A binder for this DUF1878 family protein from Bacillaceae faces a mixed chemical problem. The site combines oily phenylalanine and leucine side chains, charged groups along helices, and a loop with exposed backbone. Covering the oily parts is favorable, but polar groups buried along the way need new partners to replace their water.

Target sequence: MDINEVMKRMNKLEYHQKLLLKVIENRNLEFFKLIVEKSLTEREVKDFFRLCEELSMELEEQKAEGFVYFHPLYNKFKYGLHKNLEPKEVVQACLAQGLFSSLMSEFVKYP

The binder is a nanobody with three binding loops, CDR1 to CDR3, and residues are numbered sequentially along each chain.

Starting sequence: QVQLVESGGGLVQAGGSLRLSCAASGFTSRIVNMAWYRQAPGKEREWVAAIDSAVGSTRYADSVKGRFTISRDNAKNTVYLQMNSLKPEDTAVYYCNVLSLSDTGALDLYWGQGTQVTVSA

This is the structural model for those sequences.
Amino acid sequence: MDINEVMKRMNKLEYHQKLLLKVIENRNLEFFKLIVEKSLTEREVKDFFRLCEELSMELEEQKAEGFVYFHPLYNKFKYGLHKNLEPKEVVQACLAQGLFSSLMSEFVKYP
Amino acid sequence: QVQLVESGGGLVQAGGSLRLSCAASGFTSRIVNMAWYRQAPGKEREWVAAIDSAVGSTRYADSVKGRFTISRDNAKNTVYLQMNSLKPEDTAVYYCNVLSLSDTGALDLYWGQGTQVTVSA
Repeated sequence: MDINEVMKRMNKLEYHQKLLLKVIENRNLEFFKLIVEKSLTEREVKDFFRLCEELSMELEEQKAEGFVYFHPLYNKFKYGLHKNLEPKEVVQACLAQGLFSSLMSEFVKYP
Repeated sequence: QVQLVESGGGLVQAGGSLRLSCAASGFTSRIVNMAWYRQAPGKEREWVAAIDSAVGSTRYADSVKGRFTISRDNAKNTVYLQMNSLKPEDTAVYYCNVLSLSDTGALDLYWGQGTQVTVSA
């Protein structure tokens, strides 16, 4: 199979993936839909969870110290995200699936 | 073998309380999130509450805020849903849900078989 045929098969798979996402329109699994739509690998998902877990712990520590402003933490999130992930989309998808709720509830407040 | 066993459902009068439990066992991957969903007859399954493993943060659907409390006992790998001020609209099968993450980044989602909650007027 030559490279041109491989590319055509990949394009068809991407098209079918997008159509399947439309068929599965189910608000219960918005984060899973985002992973598929942005084509994240398992390693990239692991990195995402590590980032959010670290930021969640940092947020908890800052709240315990009396902080009420977390824009620097949101900047860490934005610049630590995978390039294919849009911060606002990620925040909404996590909230819709109940992931990292404290962290994402703070981040939704920032532009 | 992964198992999720819900308990605590039953029949209760409006204004009453119930406490649901979900015992999780057999997991070889790390549990990263635990949640409750519910499904009323003729309706789609809807999210109710979640608690994460990172810091134990909680989130609730608007319809249950202030009335329901999700909590967990990490030593027992058990998640709870305390349901107060129950309304007939809360009548549904309640499902436990667990999200796990493997060392390689694989996500797996598990569902319990459900426990019936019936709230009479």

All structures and effects on binding described here are computed, and none has been tested by experiment.

## Trial 1: L99I

In the binder's CDR3, L99 rests against target F32 and the target's own L99. Does the L99I variant bind less or more avidly than the starting design?

Prediction: More avidly.

Isoleucine keeps only the contact with target F32, while binder A106 gains one with target E42. The altered branching may let the loop settle differently, though the contacts do not clearly explain the gain. L99I is carried forward.

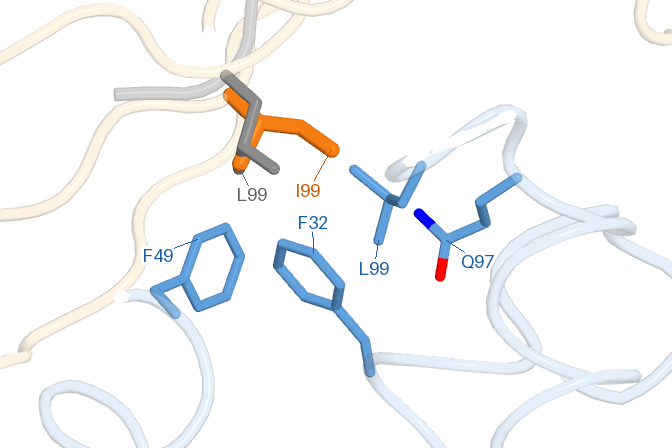
L99I beside target F32, F49 and L99, with the old side chain gray, the new one orange and target residues blue. Dashes in these pictures mark polar contacts in a single prediction; the text goes by what most predictions agree on, which may be fewer bonds.

## Trial 2: S57I

Binder S57, in CDR2, hydrogen-bonds to the backbone of target S101 and S102 and lies against S102. What is the likely effect of S57I?

Prediction: Likely a large loss in binding.

Isoleucine touches target E60 and S102 but has no hydroxyl for those bonds. Binder A50 and A54 also lose their respective contacts with target G98 and F100, suggesting that the added bulk displaces CDR2. Serine stays.

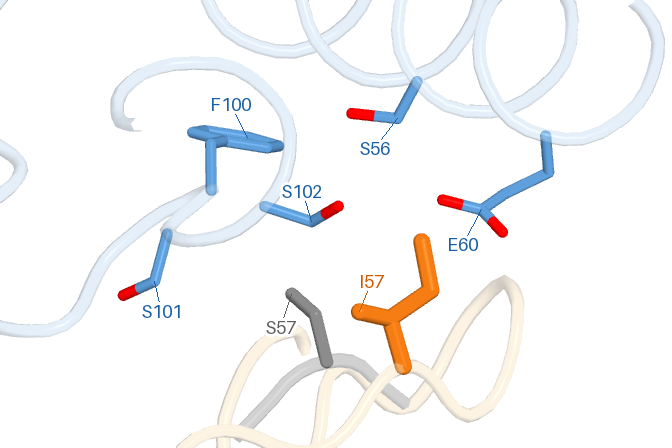
S57I with target E60, S101 and S102.

## Trial 3: S57T, T104D, G105K

Binder S57 bonds to the target backbone as before. In CDR3, T104 hydrogen-bonds to target E42, and G105 grazes target E42, V45 and K46. Does binding go down after S57T, T104D and G105K?

Prediction: Yes, it goes down sharply.

The variant cannot be placed reliably on the target, so its contacts are unknown. Aspartate might repel target E42, but no single substitution can be blamed. None is kept.

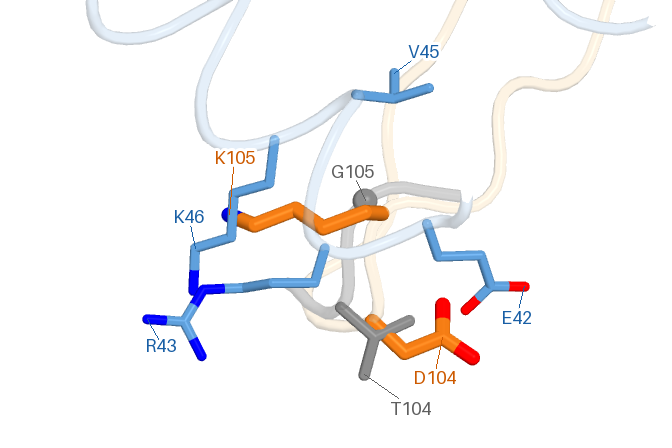
G105K and T104D laid onto the earlier design's pose, near target E42, R43, V45 and K46.

## Trial 4: N33I, D52I, R59F

Binder N33, in CDR1, touches target L99. In CDR2, D52 hydrogen-bonds to the backbone of target F100 and S101, while R59 bonds to that of target L95 and touches L95 and S101. What is the expected effect of N33I, D52I and R59F?

Prediction: They are expected to diminish binding greatly.

No trustworthy bound arrangement emerges. Three hydrophobic replacements may leave the target's backbone without polar partners, although their effects cannot be separated. All are dropped.

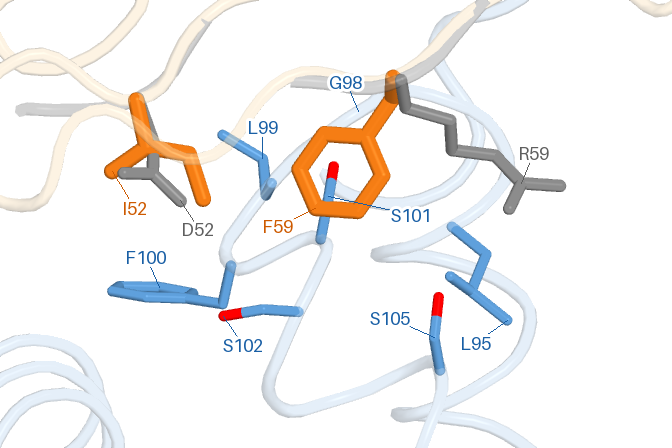
R59F and D52I laid onto the earlier design's pose, near target L95, F100 and S101.

## Trial 5: A50S, R59G, I99L

Binder A50, in CDR2, sits against target G98. Binder R59 engages target L95 and S101, and binder I99 touches target F32. With A50S, R59G and I99L, does the nanobody bind less or more avidly than the best design so far?

Prediction: More avidly.

Serine adds a hydrogen bond to the backbone of target G98, and the restored leucine reaches target F32, F49 and L99. Glycine only brushes target S101, and binder A54 and S57 shed some contacts. The new bond and broader packing may outweigh these losses, or removing arginine may relieve crowding. Credit belongs to the set, which is carried forward, undoing L99I.

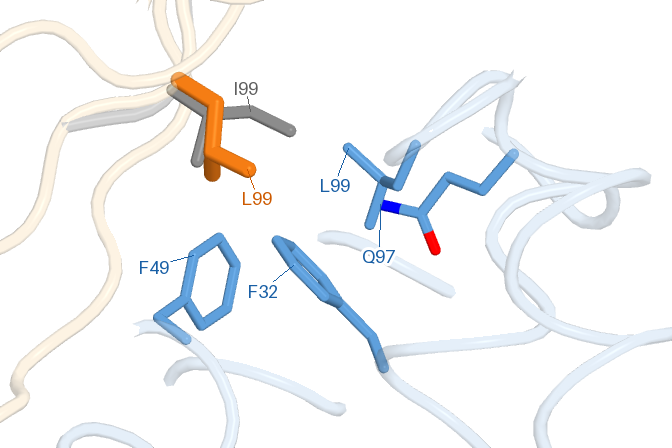
I99L with target F32, F49 and L99.

## Trial 6: S50H

Binder S50 now touches target G98 and bonds to its backbone. What is the likely effect of S50H?

Prediction: Likely a loss in binding.

Histidine preserves both interactions and adds a hydrogen bond to target S101. However, binder R45, W47 and L99 lose contacts with target N28, G98 and F49, respectively. Accommodating the ring probably disturbs the wider fit, so serine stays.

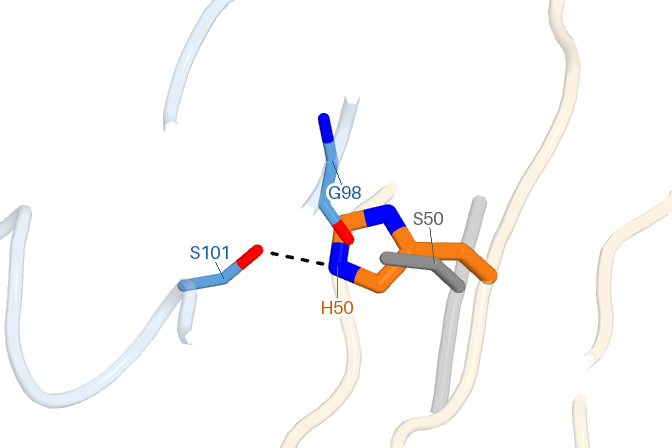
S50H with target G98 and S101.

## Trial 7: S57L

In the best design so far, binder S57 hydrogen-bonds to both backbone and side chain of target S102. Does binding go down after S57L?

Prediction: Yes, it goes down.

Leucine trades these bonds for packing against target E60 and S102. Binder N33 and W47 gain contacts with the target loop, but binder V55 loses target E60. As with isoleucine, bulk seems poorly tolerated here, and the substitution is dropped.

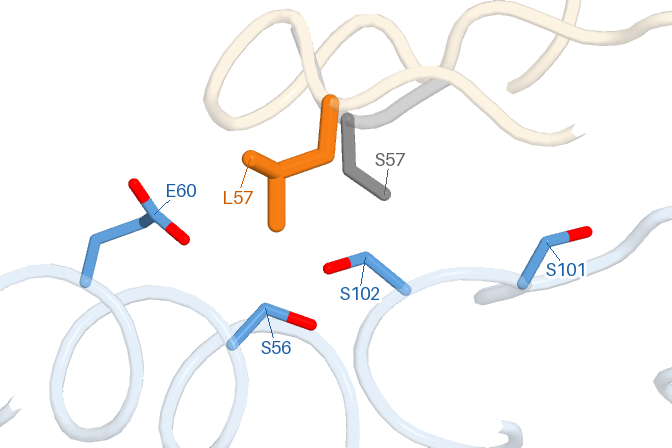
S57L with target S56, E60, S101 and S102.

## Trial 8: V32D

Binder V32, in CDR1, leans on target F49. What is the expected effect of V32D?

Prediction: It is expected to diminish binding.

Aspartate gives up that hydrophobic contact and puts a negative charge near target E53, both plausible costs. Binder N33 gains a hydrogen bond, while binder S57 and T104 each lose one. Valine stays.

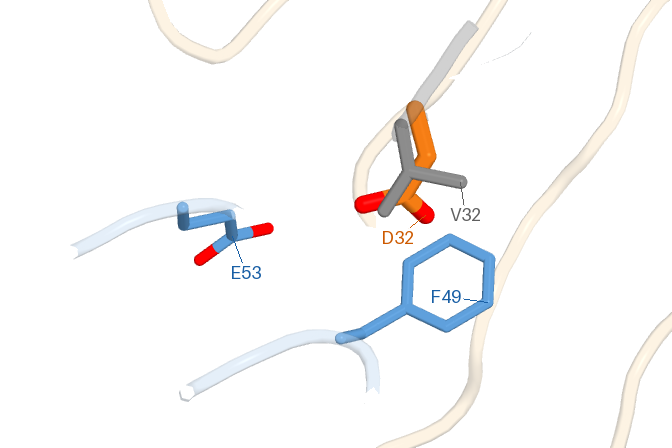
V32D with target F49 and E53.

## Trial 9: L109F

Binder L109, in CDR3, nestles against target K22, L29 and F32, and its backbone hydrogen-bonds to K22. Does the L109F variant bind less or more avidly?

Prediction: About equally avidly.

Phenylalanine keeps the same contacts, and the backbone of binder R45 gains a bond to target N26. This patch apparently accepts either large hydrophobic side chain. Without a clear gain, leucine stays.

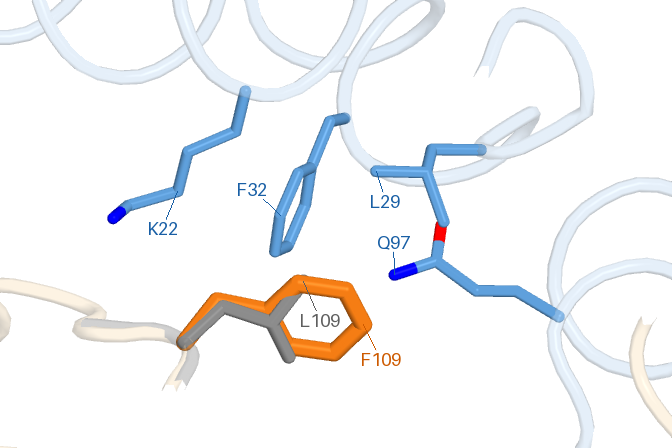
L109F with target K22, L29 and F32.

## Trial 10: D52Y

Binder D52 now makes only glancing contact with target F100. What is the likely effect of D52Y?

Prediction: Likely a loss in binding.

Tyrosine lies against target E53 and F100 and hydrogen-bonds to E53, while binder S57 loses its bond to the backbone of target S102. The ring may shift CDR2 at a cost its new contacts cannot repay. Aspartate stays.

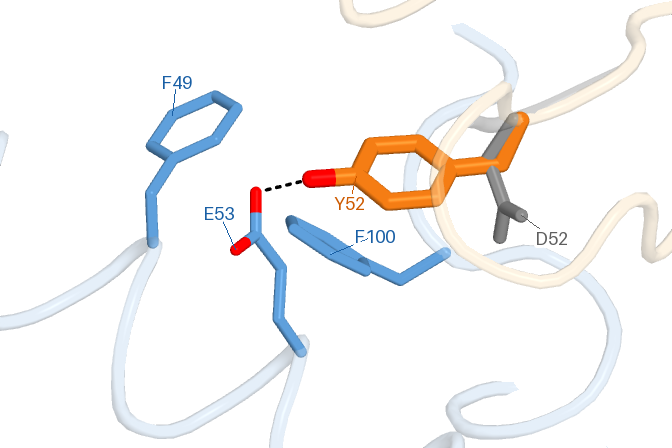
D52Y with target F49, E53 and F100.

## Trial 11: T58S, T104D, G105N

Binder T58, in CDR2, skims target S101 and S102. Binder T104 hydrogen-bonds to target E42, and the backbone of binder G105 to target Y15. Does binding go down after T58S, T104D and G105N?

Prediction: Yes, it falls steeply.

Both bonds disappear. Serine grazes target S101 and aspartate grazes target E42, while asparagine touches target E42 and bonds to K46. Binder L101 moves from target F49 to K46, and binder D103 loses its backbone bond to that lysine. Charge repulsion or lost glycine flexibility could be distorting CDR3, but neither is tested alone. The set is dropped.

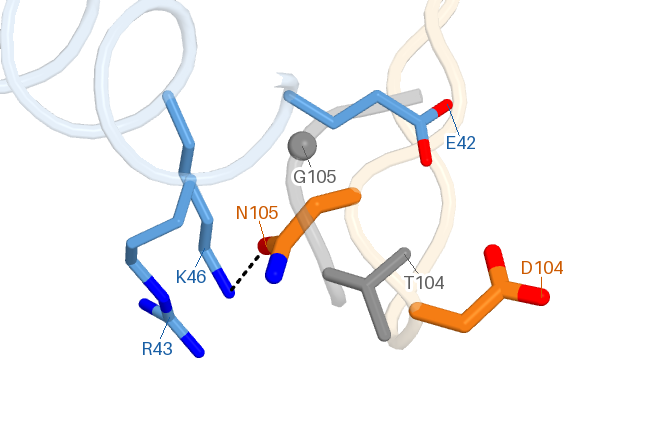
G105N and T104D with target E42, R43 and K46.

## Trial 12: A106N

Binder A106, in CDR3, scarcely reaches target Y15 and E42. What is the expected effect of A106N?

Prediction: It is expected to have no real effect.

Asparagine touches target E42 and hydrogen-bonds to target K18, which also bonds to the backbone of binder L107. Binder T104 loses its bond to target E42, perhaps cancelling the gains. Alanine stays.

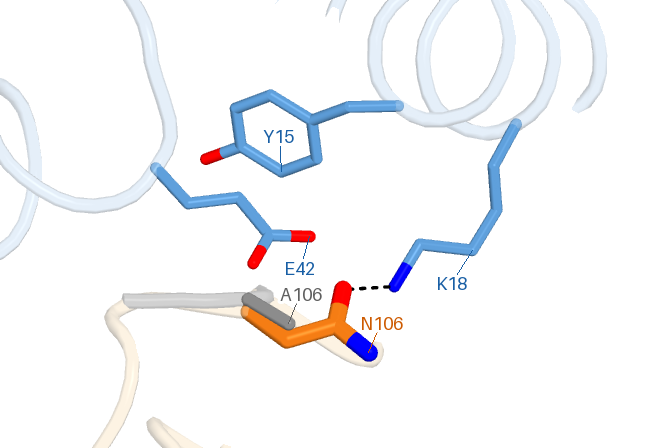
A106N with target Y15, K18 and E42.

## Trial 13: R30E, S50G, L109F

Binder R30, in CDR1, forms a salt bridge with target E53. Binder S50 bonds to target G98, and binder L109 contacts target K22, L29 and F32. With R30E, S50G and L109F, does the nanobody bind less or more avidly?

Prediction: Less avidly.

Glutamate confronts target E53 with a like charge, glycine makes no lasting contact, and phenylalanine keeps target L29 and F32 but loses K22. Since L109F alone changes little, suspicion falls on the other two substitutions. None is kept.

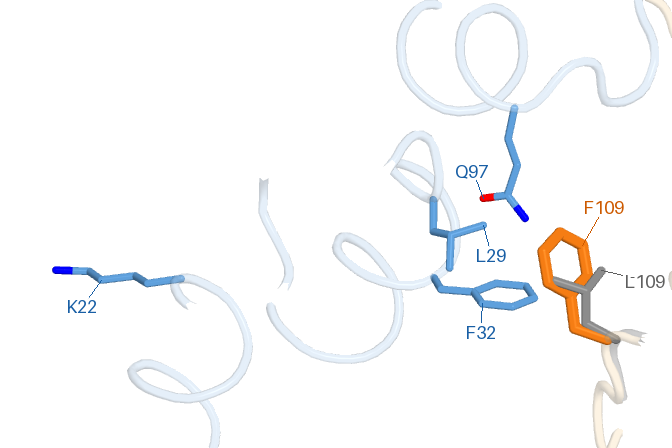
L109F with target K22, L29, F32 and Q97.

## Trial 14: S57G

Binder S57 still hydrogen-bonds to the backbone and side chain of target S102. What is the likely effect of S57G?

Prediction: Likely a gain in binding.

Glycine gives up those bonds and only brushes target S102, while binder N33 gains a bond to the backbone of target G98. That bond also appears in less favorable variants, so it is unlikely to be the whole explanation. Glycine's small size or flexibility may let CDR2 settle more comfortably. S57G is carried forward.

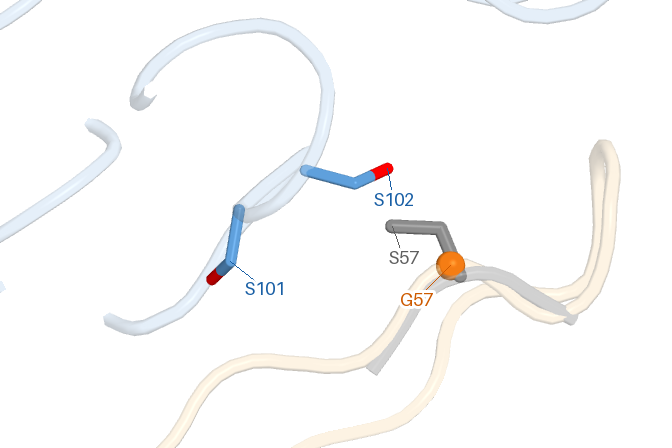
S57G with target S101 and S102.

## Trial 15: A106V

Binder A106 lies just within reach of target E42. Does binding go down after A106V?

Prediction: No, it stays about level.

Valine presses against target E42, but binder T104 loses its hydrogen bond to that residue. As with asparagine, one contact seems to be exchanged for another. Alanine stays.

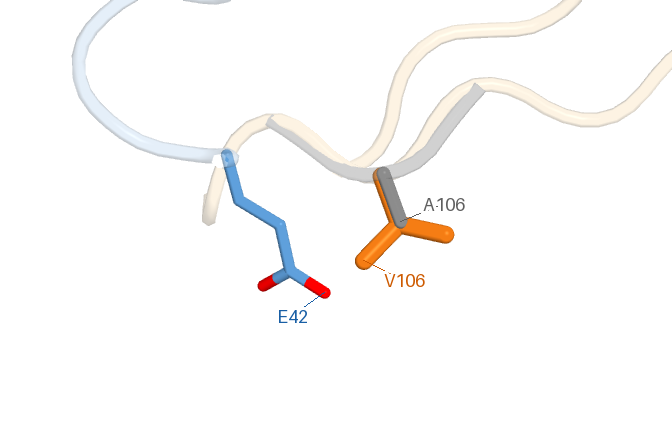
A106V with target E42.

## Trial 16: G57E

Binder G57 makes only light contact with target S102. What is the expected effect of G57E?

Prediction: It is expected to diminish binding.

Glutamate rests on target S102 but brings negative charge close to target E60. Binder D52 gains a bond to the backbone of target F100, and binder E44 loses contact with target N26. Repulsion probably adds to this position's intolerance of bulk. Glycine stays.

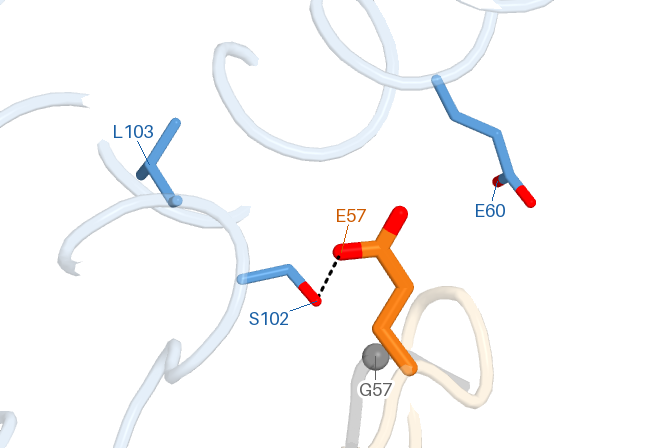
G57E with target E60, S102 and L103.

## Trial 17: G59N

Binder G59 hardly meets target S101. Does the G59N variant bind less or more avidly than the best design so far?

Prediction: Far less avidly.

Asparagine packs against target S101, and binder N33 loses its bond to the backbone of target G98. A side chain here may hold the target loop away, though these modest changes do not fully explain so large a loss. Glycine stays.

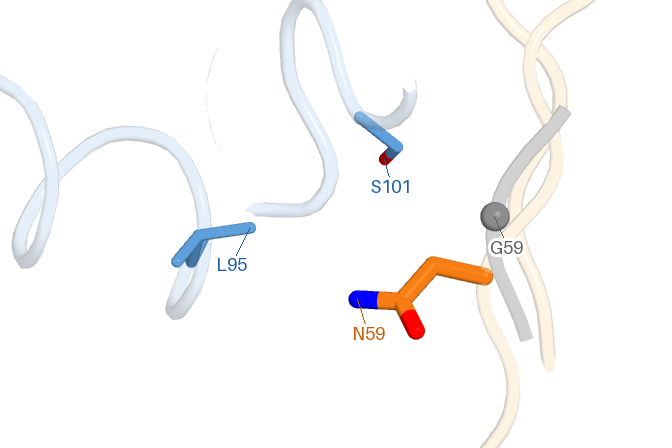
G59N with target L95 and S101.

## Trial 18: V55M

Binder V55, in CDR2, sits against target S56, M57 and E60. What is the likely effect of V55M?

Prediction: Likely a loss in binding.

Methionine touches the same residues, and binder D52 gains a bond to the backbone of target F100, so the contacts do not explain the loss. Immobilizing a longer, more flexible side chain may be the cost. Valine stays.

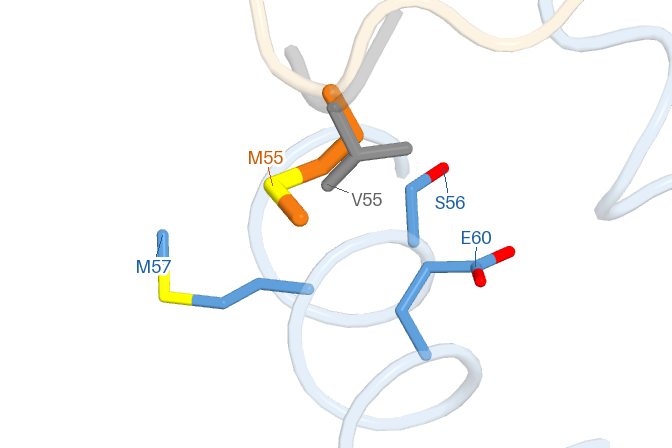
V55M with target S56, M57 and E60.

## What this target wants

The best design overall comes from trial 14 and carries A50S, S57G and R59G. It is predicted to bind far better than the starting design, and its interface is modelled with confidence.

Final sequence: QVQLVESGGGLVQAGGSLRLSCAASGFTSRIVNMAWYRQAPGKEREWVASIDSAVGGTGYADSVKGRFTISRDNAKNTVYLQMNSLKPEDTAVYYCNVLSLSDTGALDLYWGQGTQVTVSA

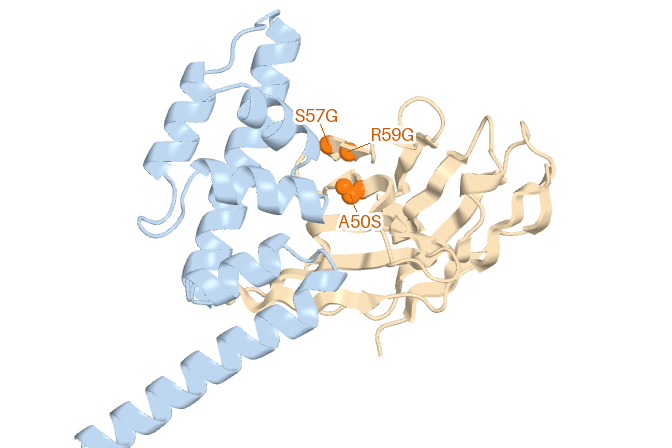
The final complex, with the target pale blue, the binder pale orange and the side chains that differ from the start as orange spheres.

The predictions favor a hydrophobic center, with binder V32, L99, L101, L107 and L109 covering the patch around target F32 and F49. Binder position 99 also suits isoleucine, which is favored in the starting background, and 109 tolerates phenylalanine. Compact V55 suits the helix around target M57.

Around this center, they favor matched polar partners: binder R30 with target E53, binder T104 with target E42, and the backbone of binder D103 with target K46. Small polar side chains at binder 33 and 50 bond to the backbone of target G98, while glycines at binder 57 and 59 appear to leave room for target S101 and S102.

The predictions argue against negative charge near target E53 or E60, larger side chains at binder 50, 52, 55, 57 and 59, and, less certainly, changing binder T104 and G105 together. An added contact seems worth little if it disturbs the fit of its neighbors.